# Mutations in a nanobody designed against a Pseudoruegeria DUF1127 protein

The target was a DUF1127 domain-containing protein from Pseudoruegeria, possibly represented by a single domain.

Target sequence: MAYINTAAHNEFAPLRRAAELLEGFKAKRELRRKYLELYNELDALSDRDLNDIGISRYNIADIARKHVYGA

The site was largely helical and combined charged residues (Arg33, Glu37, Glu41, Arg48, Asp49, Asp52) with nonpolar ones (Leu38, Leu42, Ala44, Leu45, Ile53, Ile55, Ile63) and His67. The binder was a 120-residue nanobody, numbered sequentially rather than by an antibody convention.

Starting binder: EVQLVESGGGLVQPGGSLRLSCTTSTSLSSFNIVGWYRQAPGKQRELVASILNRGRTRYADSMKGRFTISRDNARNTVFLEMNNLTTEDTAVYYCNALLLDSWLILYEYWGQGTQVTVSS

Here is the predicted structure of the unmutated complex.
């Protein structure tokens, strides 16, 4: 029983798949955190401030999404 | 290539003050927003203060009244003056700059960070 706890053995394929899903979840969570950080920074600006940097409030979601997710 | 270099961090006693500097390798006036974030161990990075190209400033609520952001375009430097520091201000402080081009593509730059430690 000792080597069922951590090994990448065929017998333990479900544990390896669970670990891969967890890493995928962490990566998605990190991207969402970065997106929300940028979105909230821009959204906290007044409409005057947004106009001064050349955007409207309607642009913010697209700008933040393209920056964090790449498209 | 754009680089942001922070300086001015260090060890300070509670109630003390520090002035952080962020020097940009390109013209500071080309960035739309420049600001400071901080990250304490085990916590998410949070906005401290930012300043727009036209000079308007923004502060996180918990820093209002204690921290002052300012800029010197001639020296390509943004400053964060921090007063009345407490141990809760202990963090790595990062300079951040945002540039939006005419097609609304955002470029974001980060410094390497400067450690601020408030301890008696």
């Amino acid at each position: 029983m000792a080597y069922i706890n951590t090994a990448a053995h065929n017998e333990f394929a479900p544990l390896r798949r669970a670990a891969e899903l967890l890493e995928g979840f962490k990566a998605k969570r990190e991207l969402r955190r970065k997106y929300l950080e940028l979105y909230n920074e821009l959204d906290a600006l007044s409409d005057r401030d947004l106009n001064d940097i050349g955007i409207s409030r309607y642009n913010i979601a697209d700008i933040a999404r393209k920056h964090v997710y790449g498209a | 290539e754009v680089q942001l270099v922070e300086s001015g961090g260090g060890l300070v006693q509670p109630g003390g003050s520090l002035r952080l500097s962020c020097t940009t390798s390109t013209s500071l006036s080309s960035f739309n927003i420049v600001g400071w974030y901080r990250q304490a161990p085990g916590k998410q990075r949070e906005l401290v203060a930012s300043i727009l190209n036209r000079g308007r400033t923004r502060y996180a609520d918990s820093m209002k009244g204690r921290f002052t952001i300012s800029r010197d375009n001639a020296r390509n430097t943004v400053f964060l003056e921090m007063n009345n520091l407490t141990t809760e201000d202990t963090a790595v402080y990062y300079c951040n700059a945002l540039l939006l081009d005419s097609w609304l593509i955002l470029y974001e730059y980060w410094g390497q960070g400067t450690q601020v430690t408030v301890s008696s």

Binding was never measured; all structures and outcomes are computed predictions. Each candidate was made from, and compared with, the best design so far, termed the reference.

## Candidate 1

Serine in place of binder Asn96, with histidine in place of Leu106, was predicted to render the binder far less potent. In CDR3, Asn96 had only grazed target Glu41, whereas Leu106 had packed against Leu38, Ile63 and His67, with a backbone hydrogen bond to His67. The candidate had no reliable pose. Polar histidine may have suited that nonpolar patch poorly, but neither mutation was isolated.

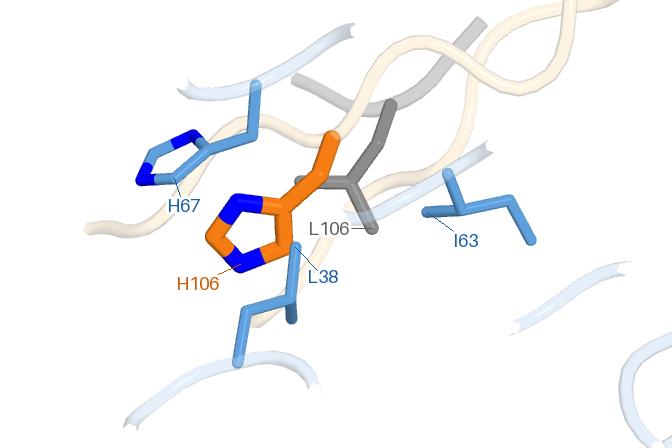
Histidine (orange) in place of binder Leu106 (gray), with target Leu38, Ile63 and His67 (blue). In every panel, a dashed line is a polar contact in that particular model; some don't hold up in repeat predictions, and the text doesn't count them.

## Candidate 2

For tryptophan in place of binder Leu106, the computed effect on binding was unfavorable. Leucine's contacts with target Leu38, Ile63 and His67 gave way to an uncertain pose. Tryptophan is also hydrophobic, so its bulk or flat shape was the likelier problem.

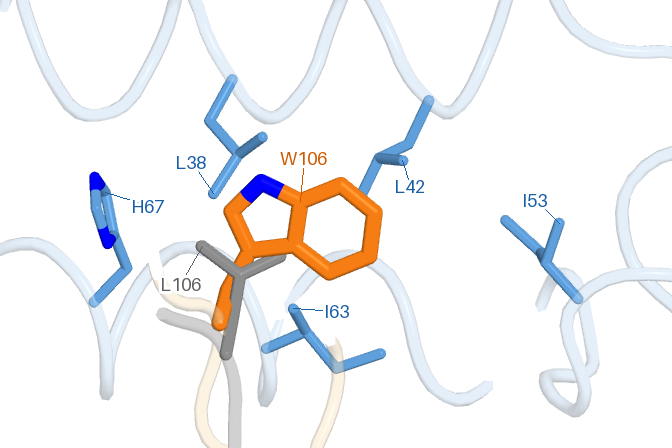
Tryptophan in place of binder Leu106, with target Leu38, Ile63 and His67.

## Candidate 3

The expected effect of isoleucine in place of binder Leu52 was that binding became neither stronger nor weaker. This CDR2 residue kept its packing against target Asp49 and also reached Leu45. A branched aliphatic side chain of equal size apparently served as well, and leucine was retained.

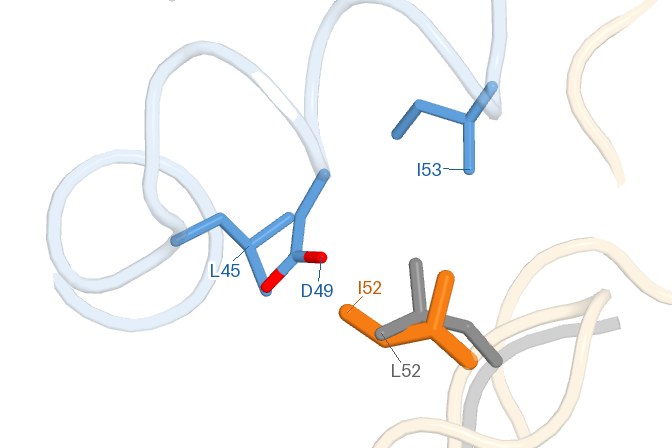
Isoleucine in place of binder Leu52, with target Leu45, Asp49 and Ile53.

## Candidate 4

Threonine in place of binder Arg54, in CDR2, was predicted to make the binder more potent. Arginine had packed against target Asp52 and formed a salt bridge with it. Threonine kept only the packing, while binder Leu52 gained contact with target Ile53. The salt bridge was evidently dispensable, and a shorter side chain may have let the loop settle closer. This candidate became the reference.

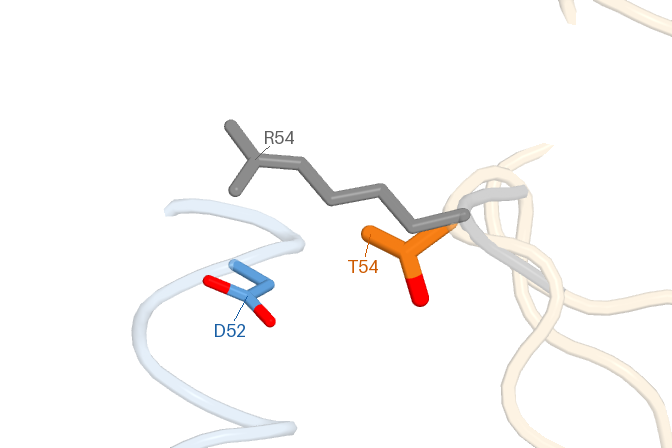
Threonine in place of binder Arg54, with target Asp52.

## Candidate 5

With lysine in place of binder Leu106, the modelled effect on binding was strongly unfavorable. No dependable pose replaced the packing against target Leu38, Ile63 and His67. Burying a charge among nonpolar side chains is costly, which probably contributed.

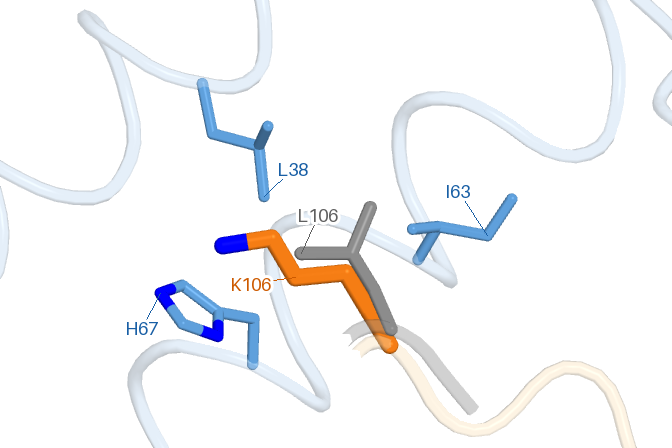
Lysine in place of binder Leu106, with target Leu38, Ile63 and His67.

## Candidate 6

The expected result of histidine in place of binder Leu52 was much weaker binding. Leucine had lain against target Asp49 and Ile53, whereas the candidate could not be placed with confidence. A flat, polar ring presumably fitted where leucine had sat less well than isoleucine did.

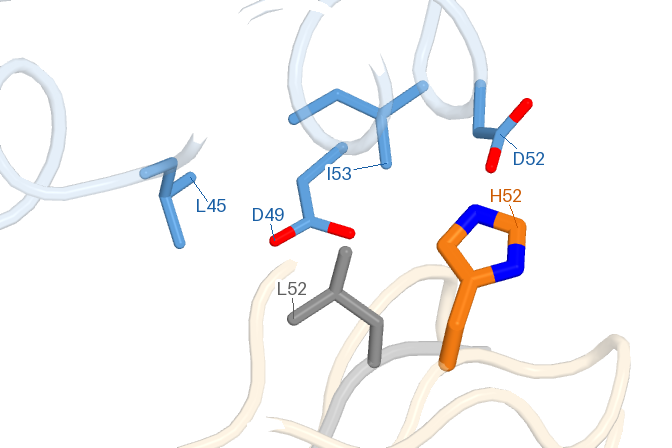
Histidine in place of binder Leu52, with target Leu45, Asp49 and Ile53.

## Candidate 7

Tyrosines in place of binder Leu52 and Leu98 were predicted to leave the binder far less potent. Leu52 had packed against target Asp49 and Ile53, and Leu98, in CDR3, had lightly brushed Leu38 and Leu42. No convincing pose emerged, and either large ring could have crowded the interface.

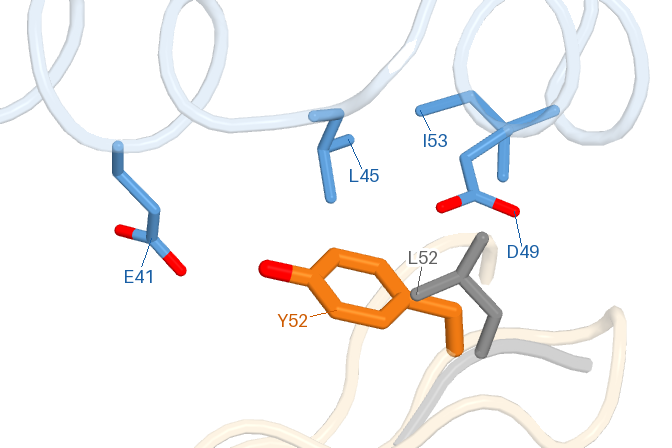
Tyrosine in place of binder Leu52, with target Leu45, Asp49 and Ile53.

## Candidate 8

For histidine in place of binder Glu108, the computed effect on binding was unfavorable. The CDR3 glutamate had hydrogen-bonded to target His67, whereas histidine merely packed against it. A carboxylate is a good hydrogen-bond acceptor, and ring contact apparently did not compensate for its loss.

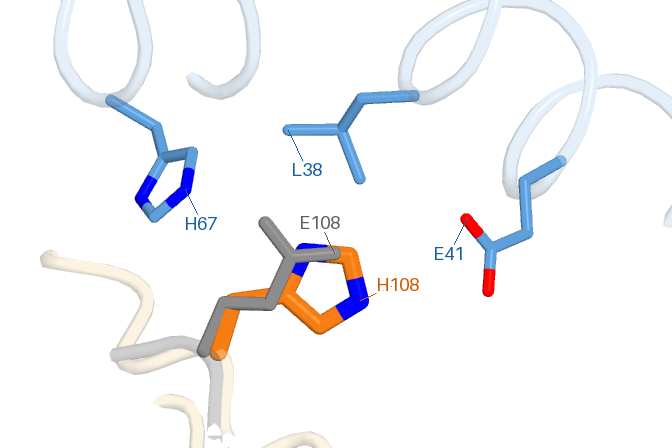
Histidine in place of binder Glu108, with target Leu38, Glu41 and His67.

## Candidate 9

The modelled effect of tyrosine in place of binder Leu106 was that binding became much weaker. The pose was uncertain, leaving no dependable counterpart to leucine's contacts with target Leu38, Ile63 and His67. As with tryptophan, an aromatic ring seemed the wrong shape.

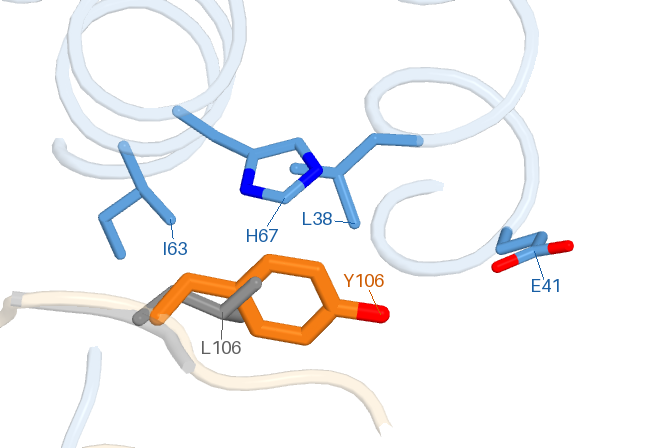
Tyrosine in place of binder Leu106, with target Leu38, Ile63 and His67.

## Candidate 10

Lysine in place of binder Arg56, in CDR2, was predicted to leave the binder about equally potent. Lysine kept the salt bridge to target Asp49 and avoided the like charge of Arg48, but no longer packed against either. Binder Leu52 gained contact with target Leu45, and binder Tyr37 stopped packing against Glu41. These changes may have offset one another, and arginine was retained.

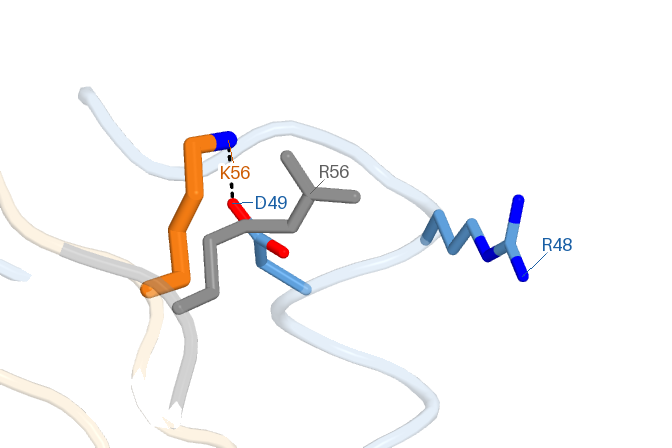
Lysine in place of binder Arg56, with target Arg48 and Asp49.

## Candidate 11

For tyrosine in place of binder Arg58, with valine in place of Leu106, the computed effect on binding was strongly unfavorable. Arg58, in CDR2, had rested on target Ala44 and Leu45, and Leu106 on Leu38, Ile63 and His67. No reliable pose was obtained. Tyrosine may have been too bulky or valine too short, but the two were not tested separately.

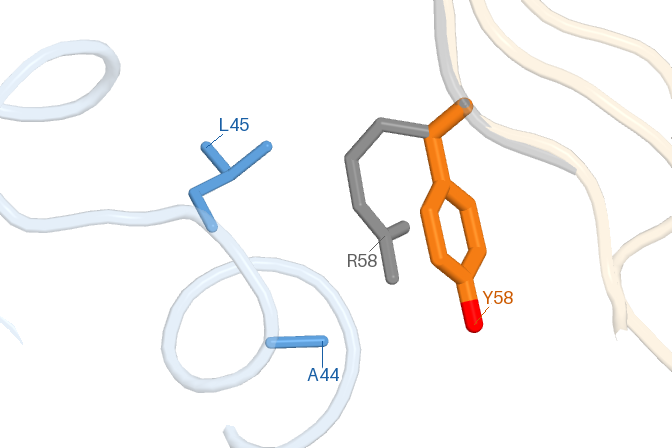
Tyrosine in place of binder Arg58, laid onto the reference pose, with target Ala44 and Leu45.

## Candidate 12

The expected effect of threonine in place of binder Asn32 was stronger binding. Both side chains at this CDR1 position packed against target Ile53, and binder Leu52 now also reached target Leu45. Threonine's methyl group plausibly suited isoleucine better than a polar amide did. This candidate became the reference.

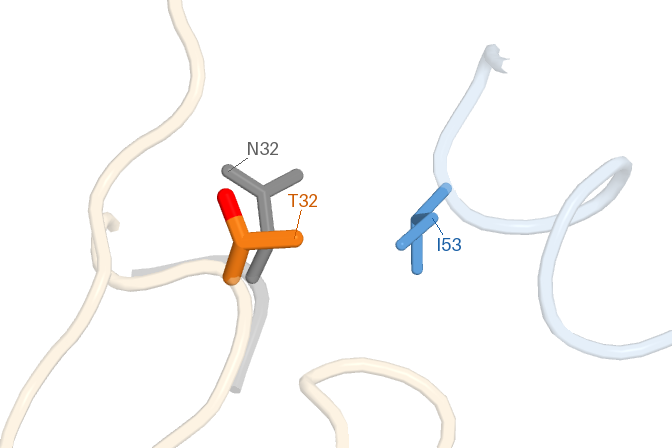
Threonine in place of binder Asn32, with target Ile53.

## Candidate 13

Proline in place of binder Leu104, in CDR3, was predicted to leave potency about the same. Proline kept the contact with target Ile63 and added Lys66. Binder Trp103 gained packing against target Asn59 and Ile63, while binder Leu100 lost Ile63. The loop appeared to redistribute its contacts without net benefit, and the mutation was not kept.

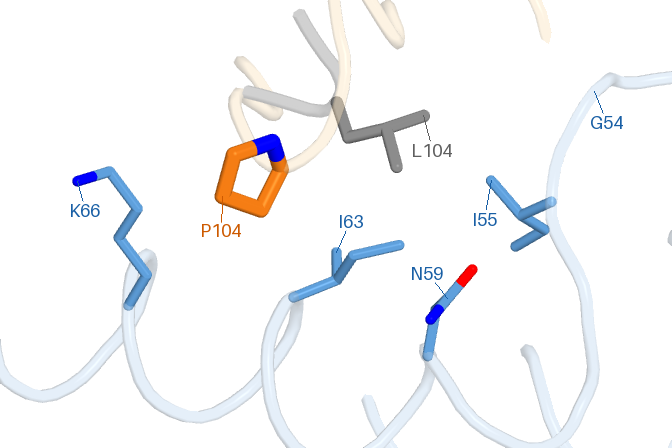
Proline in place of binder Leu104, with target Asn59, Ile63 and Lys66.

## Candidate 14

With methionine in place of binder Leu52 and proline in place of Arg58, the modelled effect on binding was strongly unfavorable. Leu52 had contacted target Leu45, Asp49 and Ile53, and Arg58 had contacted Ala44 and Leu45. The new pose was unreliable. Proline may have distorted the backbone, or unbranched methionine may have packed poorly.

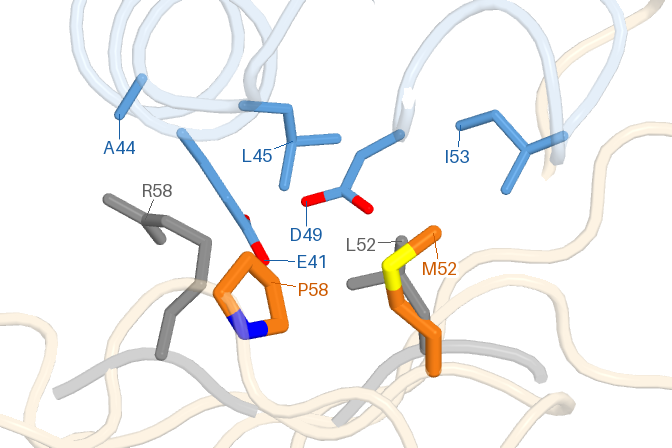
Methionine and proline in place of binder Leu52 and Arg58, laid onto the reference pose, with target Ala44, Leu45, Asp49 and Ile53.

## Candidate 15

The expected result of phenylalanine in place of binder Leu52 was much weaker binding. The ring touched target Leu45 but lost Asp49 and Ile53. Binder Leu104 gained target Asn59, but in the framework, Gln44 and Arg45 drew away from target Arg33, and Arg45 lost its salt bridge to Glu37. The ring may have tilted the whole binder, suggesting that hydrophobicity alone was insufficient here.

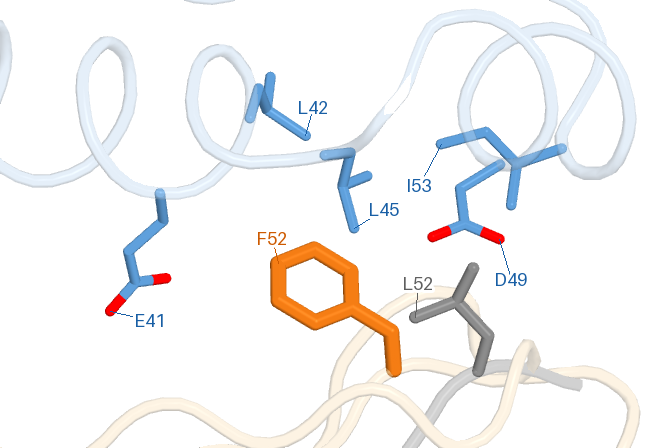
Phenylalanine in place of binder Leu52, with target Leu45, Asp49 and Ile53.

## Candidate 16

Asparagine in place of binder Arg58, with valine in place of Leu104, was predicted to render the binder more potent. Asparagine only skimmed target Ala44 and Leu45, where arginine had packed, and valine preserved the contact with Ile63. Binder Leu47 gained target Glu41, while binder Thr54 and Leu100 lost Asp52 and Ile63, respectively. These contacts did not clearly explain the gain, and neither mutation could be credited alone. Both were carried into the new reference.

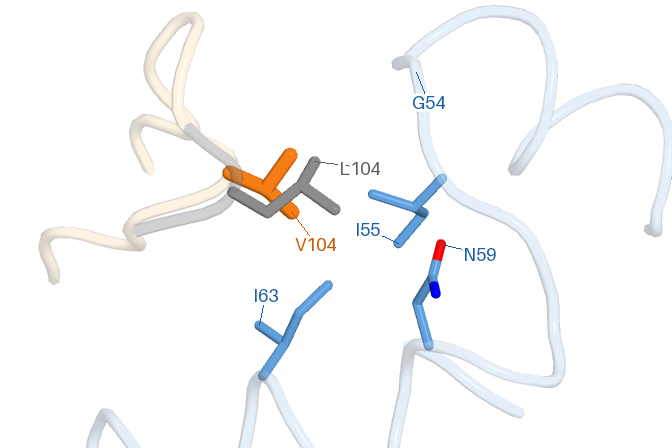
Valine in place of binder Leu104, with target Ile55, Asn59 and Ile63.

## Candidate 17

For methionine in place of binder Leu100, with glutamate in place of Leu106, the computed effect on binding was unfavorable. Methionine, in CDR3, kept target Ile55 and added Ile63, but glutamate held no stable target contact. Binder Ile105 took up target Leu38 and Ile63, and Trp103 also reached Ile63, while binder Leu98 and Val104 lost their packing. The loop seemed to rearrange to keep the charge off the nonpolar patch, although the mutations were not separated.

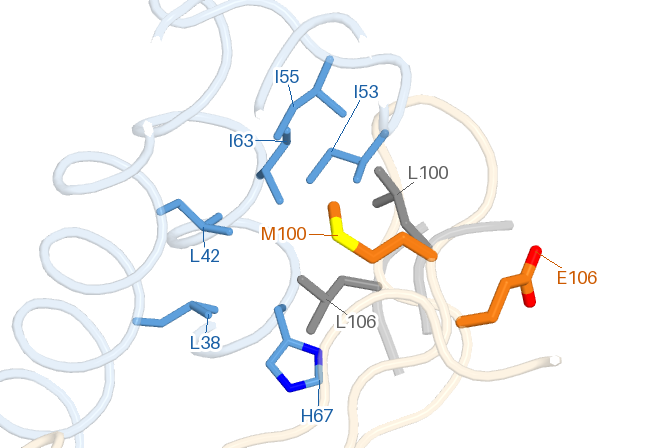
Methionine and glutamate in place of binder Leu100 and Leu106, with target Leu38, Ile55, Ile63 and His67.

## Candidate 18

The modelled effect of isoleucine in place of binder Asn58 was that binding became much weaker. Asparagine had made only marginal contact with target Ala44 and Leu45, yet the candidate had no trustworthy pose. The contacts did not explain this, since a hydrophobic residue might have seemed a natural partner for that pair.

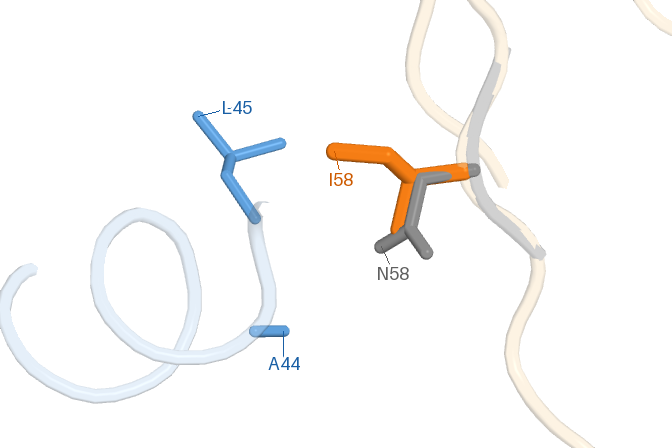
Isoleucine in place of binder Asn58, laid onto the reference pose, with target Ala44 and Leu45.

## Candidate 19

Asparagine in place of binder Leu106 was predicted to make the binder far less potent. The pose shifted, and the residue left target Leu38, Ile63 and His67 to graze Asn59 and Asp62. Binder Tyr37 lost its packing against target Glu41, Leu52 lost Ile53, and Arg56 lost a salt bridge to Asp52. Asparagine is close to leucine in size, so its polarity probably released a contact that held the binder in register.

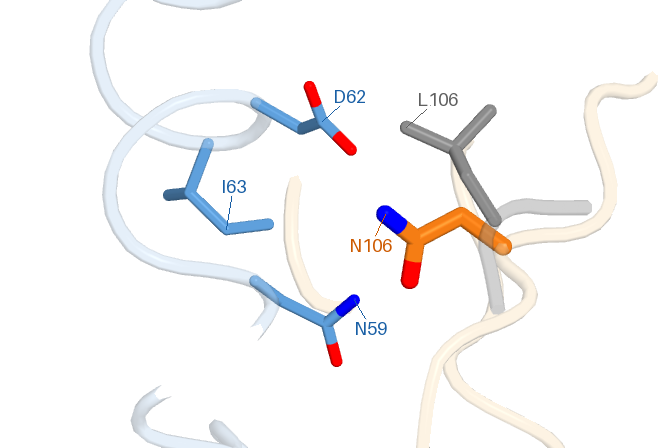
Asparagine in place of binder Leu106, with the reference binder laid onto the new pose, and target Asn59, Asp62 and Ile63.

## The best design

Candidate 16 was the best overall, with a confidently modelled interface and far stronger predicted binding than the starting binder. It carried threonines in place of Asn32 and Arg54, asparagine in place of Arg58, and valine in place of Leu104.

Final binder: EVQLVESGGGLVQPGGSLRLSCTTSTSLSSFTIVGWYRQAPGKQRELVASILNTGRTNYADSMKGRFTISRDNARNTVFLEMNNLTTEDTAVYYCNALLLDSWVILYEYWGQGTQVTVSS

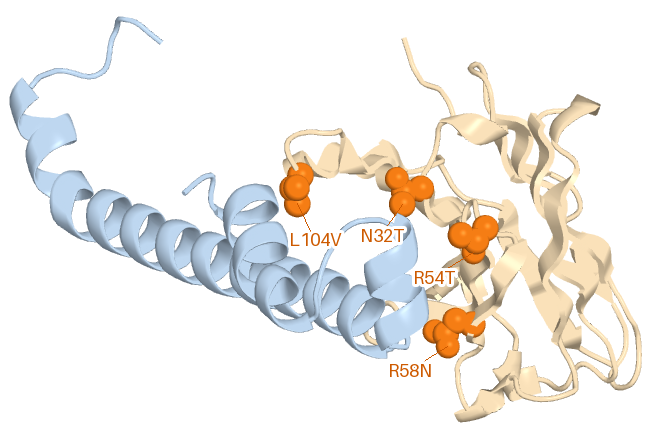
The final complex, with the target in pale blue, the binder in pale orange and the mutated side chains as orange spheres.

## What the predictions favored

The predictions favored two branched aliphatic anchors on the binder: Leu106 against target Leu38, Ile63 and His67, and leucine or isoleucine at position 52 against Leu45, Asp49 and Ile53. Every candidate that replaced Leu106 fared worse. Binder Leu98, Leu100 and Val104 extended the nonpolar contact over target Leu38, Ile55 and Ile63.

Around these anchors, the predictions favored glutamate at binder position 108 to hydrogen-bond with target His67, and accepted arginine or lysine at 56 opposite Asp49. Framework Tyr37 and Arg45, never varied, paired with target Glu41 and Glu37. Small threonines were preferred at 32 and 54, and asparagine at 58 was favored together with valine at 104.

The features to avoid were aromatic rings at either anchor, polar or charged side chains at 106, histidine at 108 and isoleucine at 58.